Minibinder variants against ENY2

The target is transcription and mRNA export factor ENY2.

Target sequence: MNKDAQMRAAINQKLIETGERERLKELLRAKLIECGWKDQLKAHCKEVIKEKGLEHVTVDDLVAEITPKGRALVPDSVKKELLQRIRTFLAQHASL

Starting binder sequence: GPEQAARDLAEIGALLDDIIDFVIEAWLDYAIAALQKSGLSEEEGFRAVARALGEAWERGARAVKTDPEVRRKAERRLELLIRNIRYERSQ

Computed backbone of the complex, before any changes:
């Protein structure tokens, strides 16, 4: 395992040990709900189901609809908060 | 009606939860890997987080197409959603 891979494993292990990884997941999920991102994806899925009909709609149809929107609709504020949280964590553990 | 629409949206939300959980997991993995580099400016870090989100969605979309277990789970969620919509319409 090279030095970069060793460092990544150590960072992830520390995130898990401290509970920070789970807190980040819960934070992101909550922020995406709060900003309306999930509701917008649900509305798009409903339109695809209506257009295709229950007898014909597939998982492929839904994934094709949500993939570009899932990327595009995440607010910059959510991305900035994730950046800040990871940077703060890395600064606290820079000497791993 | 509005009550039916709310139930349909709730069931669509359950389908999305599994996909969202997968994407959040991948997003964290890619973002951590990118940000462990030293010397990144605030702007470079932001771009790395945004790129990681795109990579996470691409990984999720590929998994649905190519991984039989991932696809089976997604199809079971869609089947449940369809069944519940049909039940609501039959009342």
């Amino acid at each position: 395992m090279n030095k970069d891979a060793q460092m990544r494993a150590a960072i992830n292990q520390k995130l898990i040990e401290t509970g920070e990884r789970e807190r980040l997941k819960e934070l992101l999920r909550a922020k995406l709900i709060e900003c309306g991102w999930k509701d917008q994806l649900k509305a798009h899925c409903k339109e695809v189901i209506k257009e295709k009909g229950l007898e014909h709609v597939t998982v492929d149809d839904l994934v094709a609809e949500i993939t570009p929107k899932g990327r595009a609709l995440v607010p910059d504020s959510v991305k900035k908060e994730l950046l800040q949280r990871i940077r703060t964590f890395l600064a606290q553990h820079a000497s791993l | 009606g509005p009550e039916q629409a709310a139930r349909d949206l709730a069931e669509i939300g359950a389908l999305l939860d599994d996909i969202i959980d997968f994407v959040i997991e991948a997003w964290l993995d890619y973002a951590i890997a990118a940000l462990q580099k030293s010397g990144l400016s605030e702007e470079e870090g932001f771009r790395a987080v945004a790129r990681a989100l795109g990579e996470a969605w691409e990984r999720g979309a590929r998994a649905v197409k190519t991984d039989p277990e991932v696809r089976r789970k997604a199809e079971r969620r869609l089947e449940l959603l369809i069944r519940n919509i049909r039940y609501e319409r039959s009342q």

Structures and outcomes are computed rather than measured, with each effect resting on a model's assessment of the predicted interface.

Trial 1. Let's talk about p.Ile24Lys + p.Ile82Trp in the binder. The pair is predicted to hurt binding, so the starting design remains the baseline. Binder Ile24, in helix 1, lies against target Lys25, Leu28 and Arg29. Lysine keeps only the packing with Lys25 and brings its positive charge near Arg29. In helix 3, binder Trp82 retains target Leu54 but loses Val57. Charge repulsion and lost hydrophobic contact are plausible causes, though neither mutation is isolated.

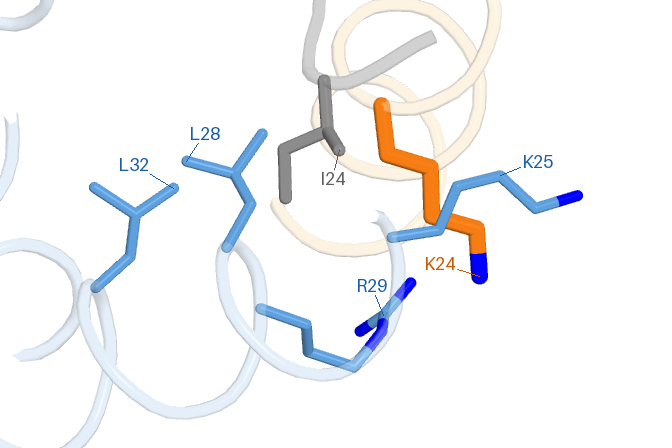
Binder p.Ile24Lys, with the old side chain in gray, the new one in orange, and target Lys25, Leu28, Arg29 and Leu32 in blue. The close-ups each come from a single predicted structure, whose polar contacts are dashed; a bond that most other predictions lack is treated as absent in the text.

Trial 2. With p.Gln36Val + p.Leu40Met, predicted target engagement is comparable to the baseline, and neither is kept. Binder position 36, in helix 1, trades target Arg8 for the hydrophobic Met7 and Ile11. Binder loop residue 40 loses its backbone hydrogen bond to target Arg87 and now only grazes it. The changes may offset each other, or both may matter little.

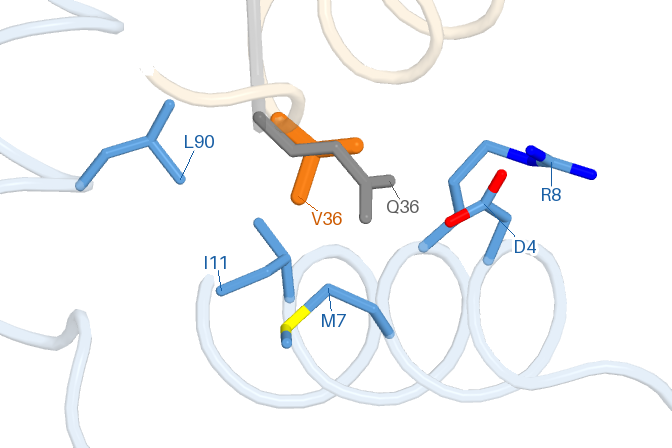
Binder p.Gln36Val with target Asp4, Met7, Arg8, Ile11 and Leu90.

Trial 3. For p.Trp27Val, the predicted effect on binding is strongly unfavorable, and the baseline stands. Binder Trp27, in helix 1, rests against target Leu28, Lys79 and Leu82, whereas valine scarcely reaches the two leucines. Neighboring binder Leu28 also loses its contact with target Leu28. The broad indole ring probably fills a space that valine cannot, and new contacts from binder helix 2 do not compensate.

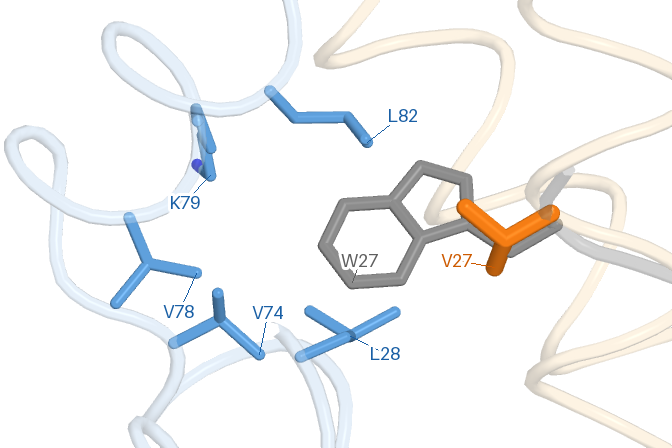
Binder p.Trp27Val with target Leu28, Val74, Val78, Lys79 and Leu82.

Trial 4. Consider p.Leu35Tyr. It is predicted to hurt binding and is dropped. Binder Leu35, in helix 1, meets target Leu83 and Ile86; tyrosine keeps both and adds Arg87 and Leu90. However, binder Leu40 and Ser41 lose their backbone hydrogen bonds to target Arg87. The larger ring may disturb the way this loop meets the target, at a cost exceeding the value of the extra packing.

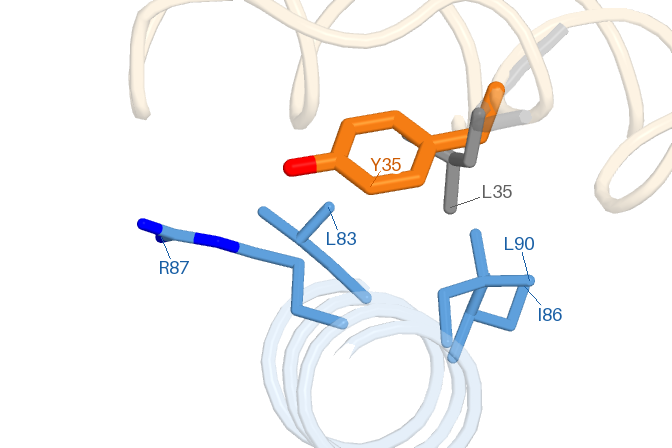
Binder p.Leu35Tyr with target Leu83, Ile86, Arg87 and Leu90.

Trial 5. With p.Gln36Gly, modelled engagement is comparable to the baseline, which stays in place. Removing this helix 1 side chain gives up the contact with target Arg8 and leaves only marginal contact with Ile11 and Leu90. Together with trial 2, this suggests that binder Gln36 contributes little.

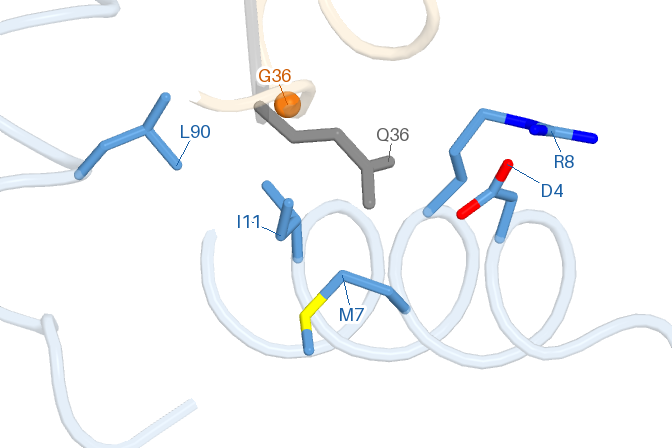
Binder p.Gln36Gly with target Asp4, Met7, Arg8, Ile11 and Leu90.

Trial 6. For p.Asp29Gln + p.Leu35Pro, the computed effect on binding is strongly unfavorable, and both are dropped. In helix 1, binder position 29 loses its salt bridge to target Arg21 and just brushes Arg8. Binder position 35 gives up target Leu83 and Ile86 and finds no stable partner. Proline also lacks the amide hydrogen used in helical hydrogen bonding, which makes it a likely contributor, but the two effects are not separated.

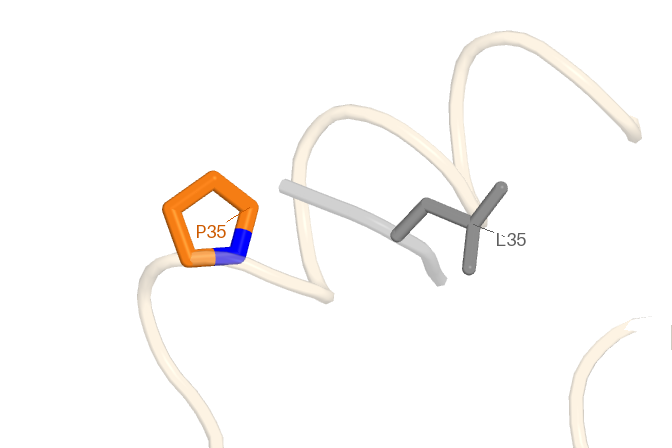
Binder p.Leu35Pro, with the old binder overlaid on the new pose and no target residue near enough to draw.

Trial 7. Let's talk about p.Glu25Asp. It leaves predicted binding about unchanged and is not kept. In helix 1, binder Asp25 preserves the salt bridges to target Arg21 and Lys25, the backbone hydrogen bond to Arg21 and the packing against Lys25. Either length of acidic side chain appears to suit these flexible basic partners.

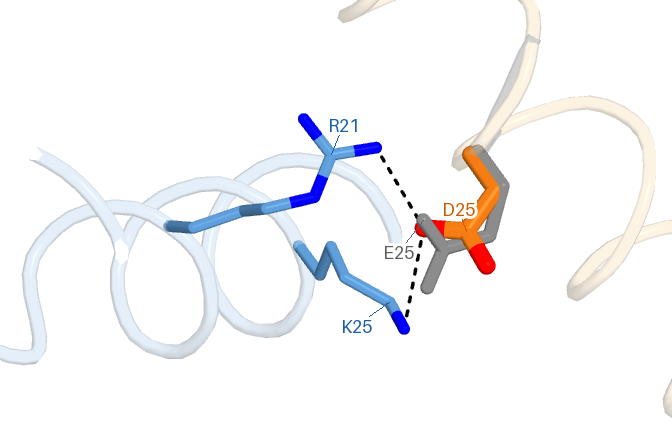
Binder p.Glu25Asp with target Arg21 and Lys25.

Trial 8. With p.Leu35Ile + p.Trp57Phe, predicted engagement is comparable to the baseline, and neither is adopted. Binder Ile35 keeps target Leu83 and Ile86. In helix 2, binder Phe57 retains target Trp37, Thr67, Gly70 and Arg71 but loses Ile66. Without the indole nitrogen, it also loses the hydrogen bond to the target Gly70 backbone. Keeping one site aliphatic and the other aromatic seems sufficient.

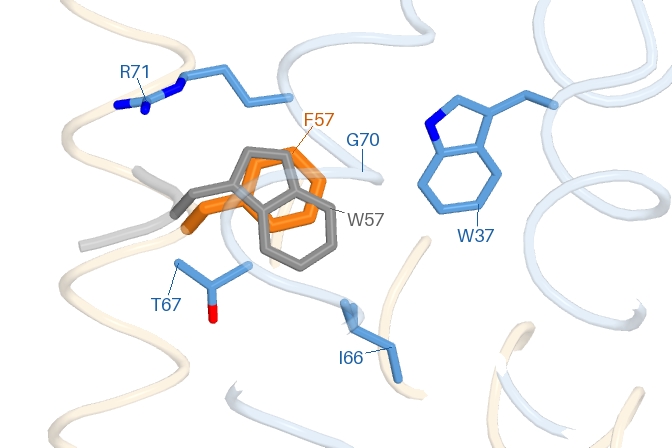
Binder p.Trp57Phe with target Trp37, Ile66, Thr67, Gly70 and Arg71.

Trial 9. For p.Trp27Val + p.Gly54Trp, the predicted effect on binding is strongly unfavorable, and the baseline stands. Binder Val27 contacts target Leu28 but loses Lys79 and Leu82. In helix 2, binder Trp54 turns a glancing approach to target Arg71 into packing and a backbone hydrogen bond. Valine alone produces a large loss in trial 3, so it probably dominates here, and a tryptophan elsewhere does not rescue it.

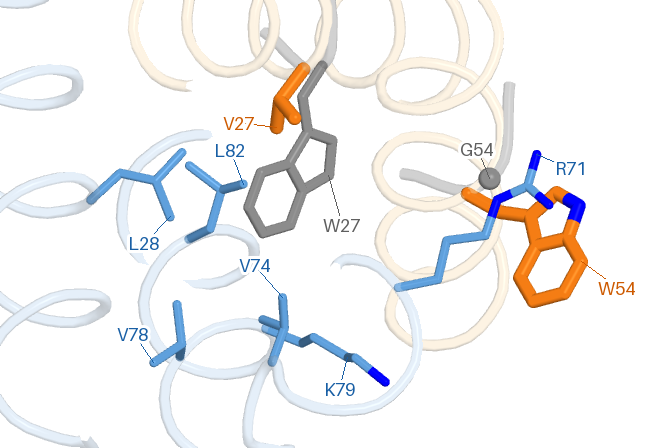
Binder p.Trp27Val + p.Gly54Trp with target Leu28, Arg71, Val74, Val78, Lys79 and Leu82.

Trial 10. Consider p.Ala50Trp + p.Leu78Val. The pair is expected to hurt binding and is dropped. Binder Ala50, in helix 2, hardly reaches target Lys79, while tryptophan lies against both Arg71 and Lys79. In helix 3, binder Leu78 spans target Val57, Thr58, Val59 and Leu62, but valine keeps only Val59. Shortening this well-seated leucine may explain the loss, although a cost from the tryptophan cannot be excluded.

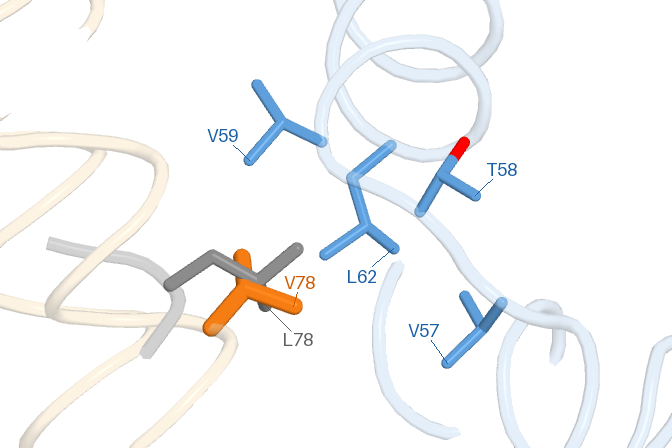
Binder p.Leu78Val with target Val57, Thr58, Val59 and Leu62.

Trial 11. With p.Ile20Arg + p.Gly60Trp, predicted engagement is improved, and this variant becomes the baseline. In helix 1, binder position 20 shifts from target Trp37 and Lys38 to Arg29, Leu32 and Trp37, placing like charges close together at Arg29. In helix 2, binder Trp60 reaches target Val63, where glycine has no lasting contact. Packing by the indole and by arginine's long aliphatic stem may outweigh the repulsion, but neither mutation can be credited alone.

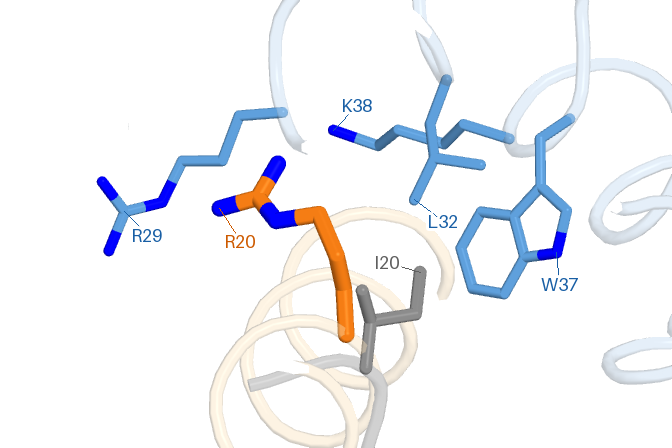
Binder p.Ile20Arg with target Arg29, Leu32, Trp37 and Lys38.

Trial 12. For p.Arg77Leu, the predicted effect on binding is favorable, and it joins p.Ile20Arg + p.Gly60Trp in the baseline. Binder Arg77, in helix 3, has no consistent target partner, whereas leucine settles against target Leu62. Binder Trp60, Leu78 and Leu81 gain target Ile66, Ile49 and Lys46, respectively, while some helix 1 contacts lapse. A nonpolar side chain likely suits this hydrophobic patch and helps helix 3 sit against it.

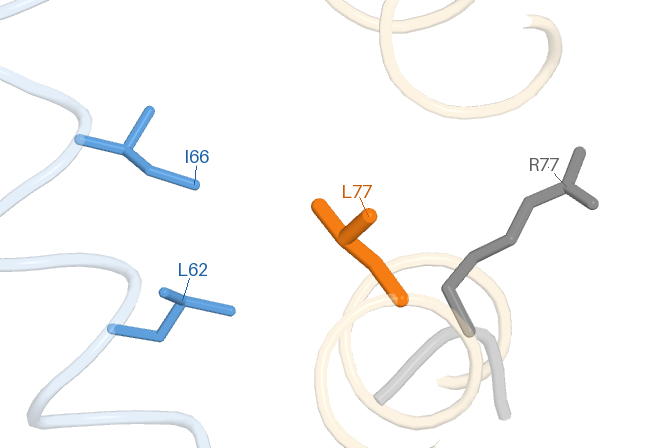
Binder p.Arg77Leu with target Leu62 and Ile66.

Trial 13. Let's talk about p.Arg71His + p.Arg86Val. The pair makes little difference to predicted binding and is not kept. Both sites are in helix 3. Binder position 71 loses its salt bridge to target Asp60 and only skims Val59, while binder position 86 nearly loses touch with target Leu54. Neither arginine seems essential, perhaps because its contacts are peripheral.

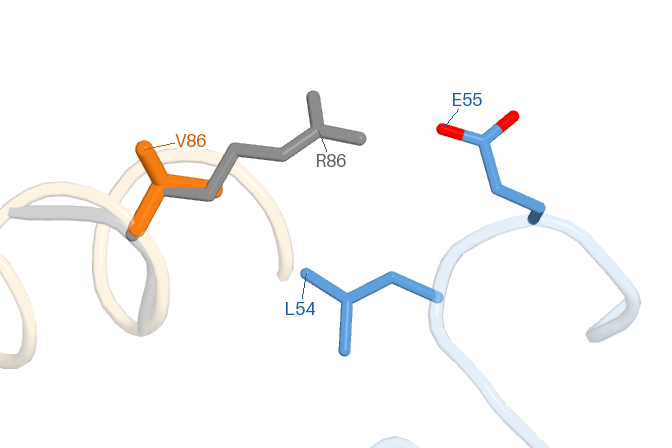
Binder p.Arg86Val with target Leu54 and Glu55.

Trial 14. With p.Phe46Tyr, computed engagement is comparable to the baseline, which is retained. This helix 2 ring still lies along target Lys79 and Lys80, and a hydrogen bond replaces its packing against Asp76. The new bond may bring little net benefit because both polar groups could otherwise bond to water.

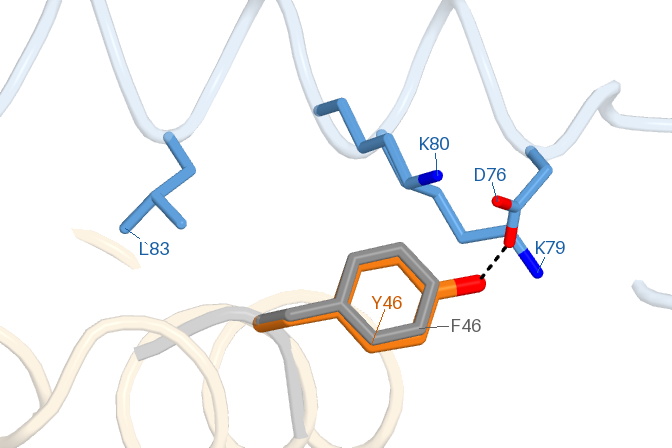
Binder p.Phe46Tyr with target Asp76, Lys79, Lys80 and Leu83.

Trial 15. For p.Leu28Trp + p.Ile82Val, the modelled effect on binding is unfavorable, and both are dropped. In helix 1, binder Trp28 keeps target Arg21, Leu24 and Leu82 but exchanges Lys25 and Leu28 for Leu15 and Ile86. Hydrogen bonds from binder Glu25 to target Arg21 and from binder Gln36 to target Asp4 disappear. Binder Val82 keeps its contact with target Leu54. The bulky ring may shift helix 1, though this trial does not isolate it.

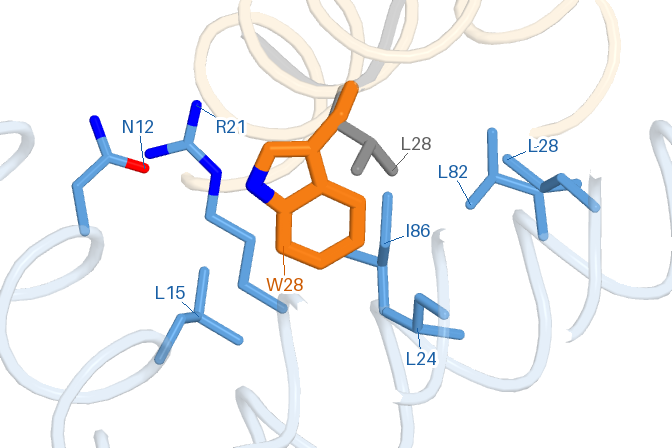
Binder p.Leu28Trp with target Asn12, Leu15, Arg21, Leu24, Leu28, Leu82 and Ile86.

Trial 16. Consider p.Gly13Glu + p.Trp57Phe. The pair leaves predicted binding about the same, and the baseline stands. Binder Gly13, in helix 1, only grazes target Lys38; glutamate forms salt bridges with Lys38 and Lys42 but also approaches the like-charged Asp39. Binder Arg20 now sits near target Lys38, and binder Phe57 again loses target Ile66. The new attractions may be balanced by the new repulsions.

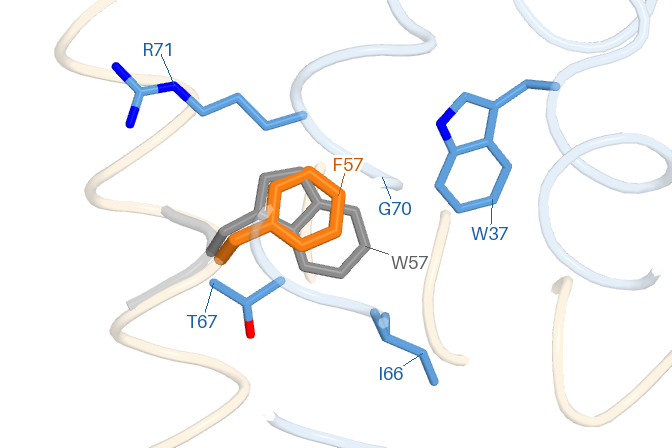
Binder p.Trp57Phe with target Trp37, Ile66, Thr67, Gly70 and Arg71.

Trial 17. With p.Asp29Glu, predicted engagement is comparable to the baseline, and the mutation is not kept. The longer acid in helix 1 loses the salt bridge to target Arg21, leaving only faint contact, and binder Ile32 and Gln36 change partners. That bridge appears dispensable, possibly because binder Glu25 also pairs with target Arg21.

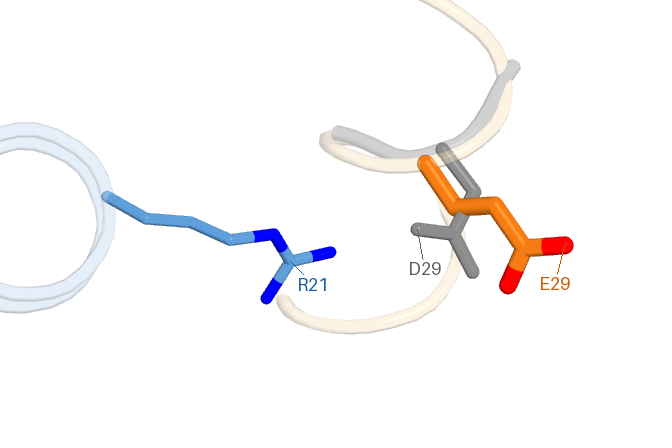
Binder p.Asp29Glu with target Arg21.

Trial 18. For p.Gln36Val + p.Trp57Phe, the predicted effect on binding is essentially null, and neither is adopted. Binder Val36 loses the hydrogen bond to the target Asp4 backbone, keeps Met7 and gains Ile11, which binder Ile32 gives up. Binder Phe57 retains all of tryptophan's packing partners except target Ile66. The result agrees with the earlier tolerance at both positions.

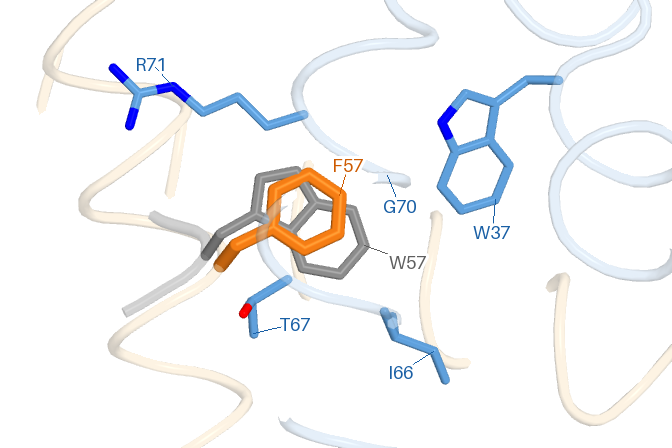
Binder p.Trp57Phe with target Trp37, Ile66, Thr67, Gly70 and Arg71.

The best design overall is the trial 12 variant, carrying p.Ile20Arg + p.Gly60Trp + p.Arg77Leu. Its predicted binding is far better than that of the starting design, and its interface is modelled with confidence.

Final binder sequence: GPEQAARDLAEIGALLDDIRDFVIEAWLDYAIAALQKSGLSEEEGFRAVARALGEAWERWARAVKTDPEVRRKAERLLELLIRNIRYERSQ

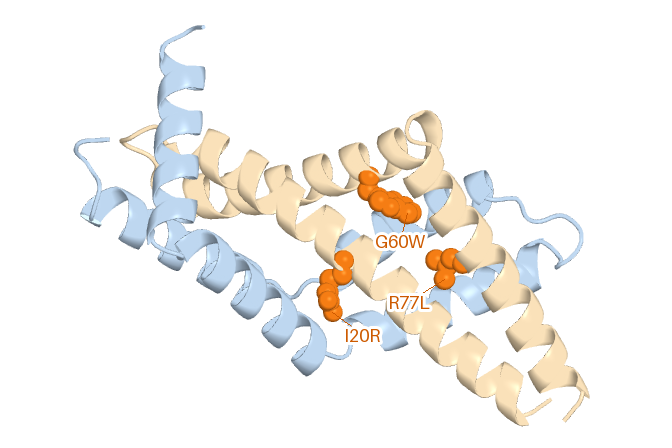
The whole final complex, with the target in pale blue, the binder in pale orange and the side chains that differ from the start as orange spheres.

Against ENY2, the predictions favor well-fitted hydrophobic packing from all three binder helices. In helix 1, the clearest preferences are a large aromatic at binder position 27, facing target Leu28, Lys79 and Leu82, and leucine or isoleucine at binder position 35, facing target Leu83 and Ile86. In helix 3, they favor leucine at binder position 77 against target Leu62. Paired mutations give less direct support for keeping binder Ile24, Leu28, Leu78 and Ile82, and for introducing binder Arg20 and Trp60 together.

The predictions accept either acid at binder position 25, phenylalanine or tyrosine at 46, tryptophan or phenylalanine at 57, and varied residues at 36. Adding or removing a salt bridge often changes little. They disfavor shrinking binder Trp27 to valine or enlarging Leu35 to tyrosine. On the weaker evidence of pairs, they also argue against lysine at binder position 24 beside target Arg29, and against tryptophan at binder position 28, proline at 35 and valine at 78.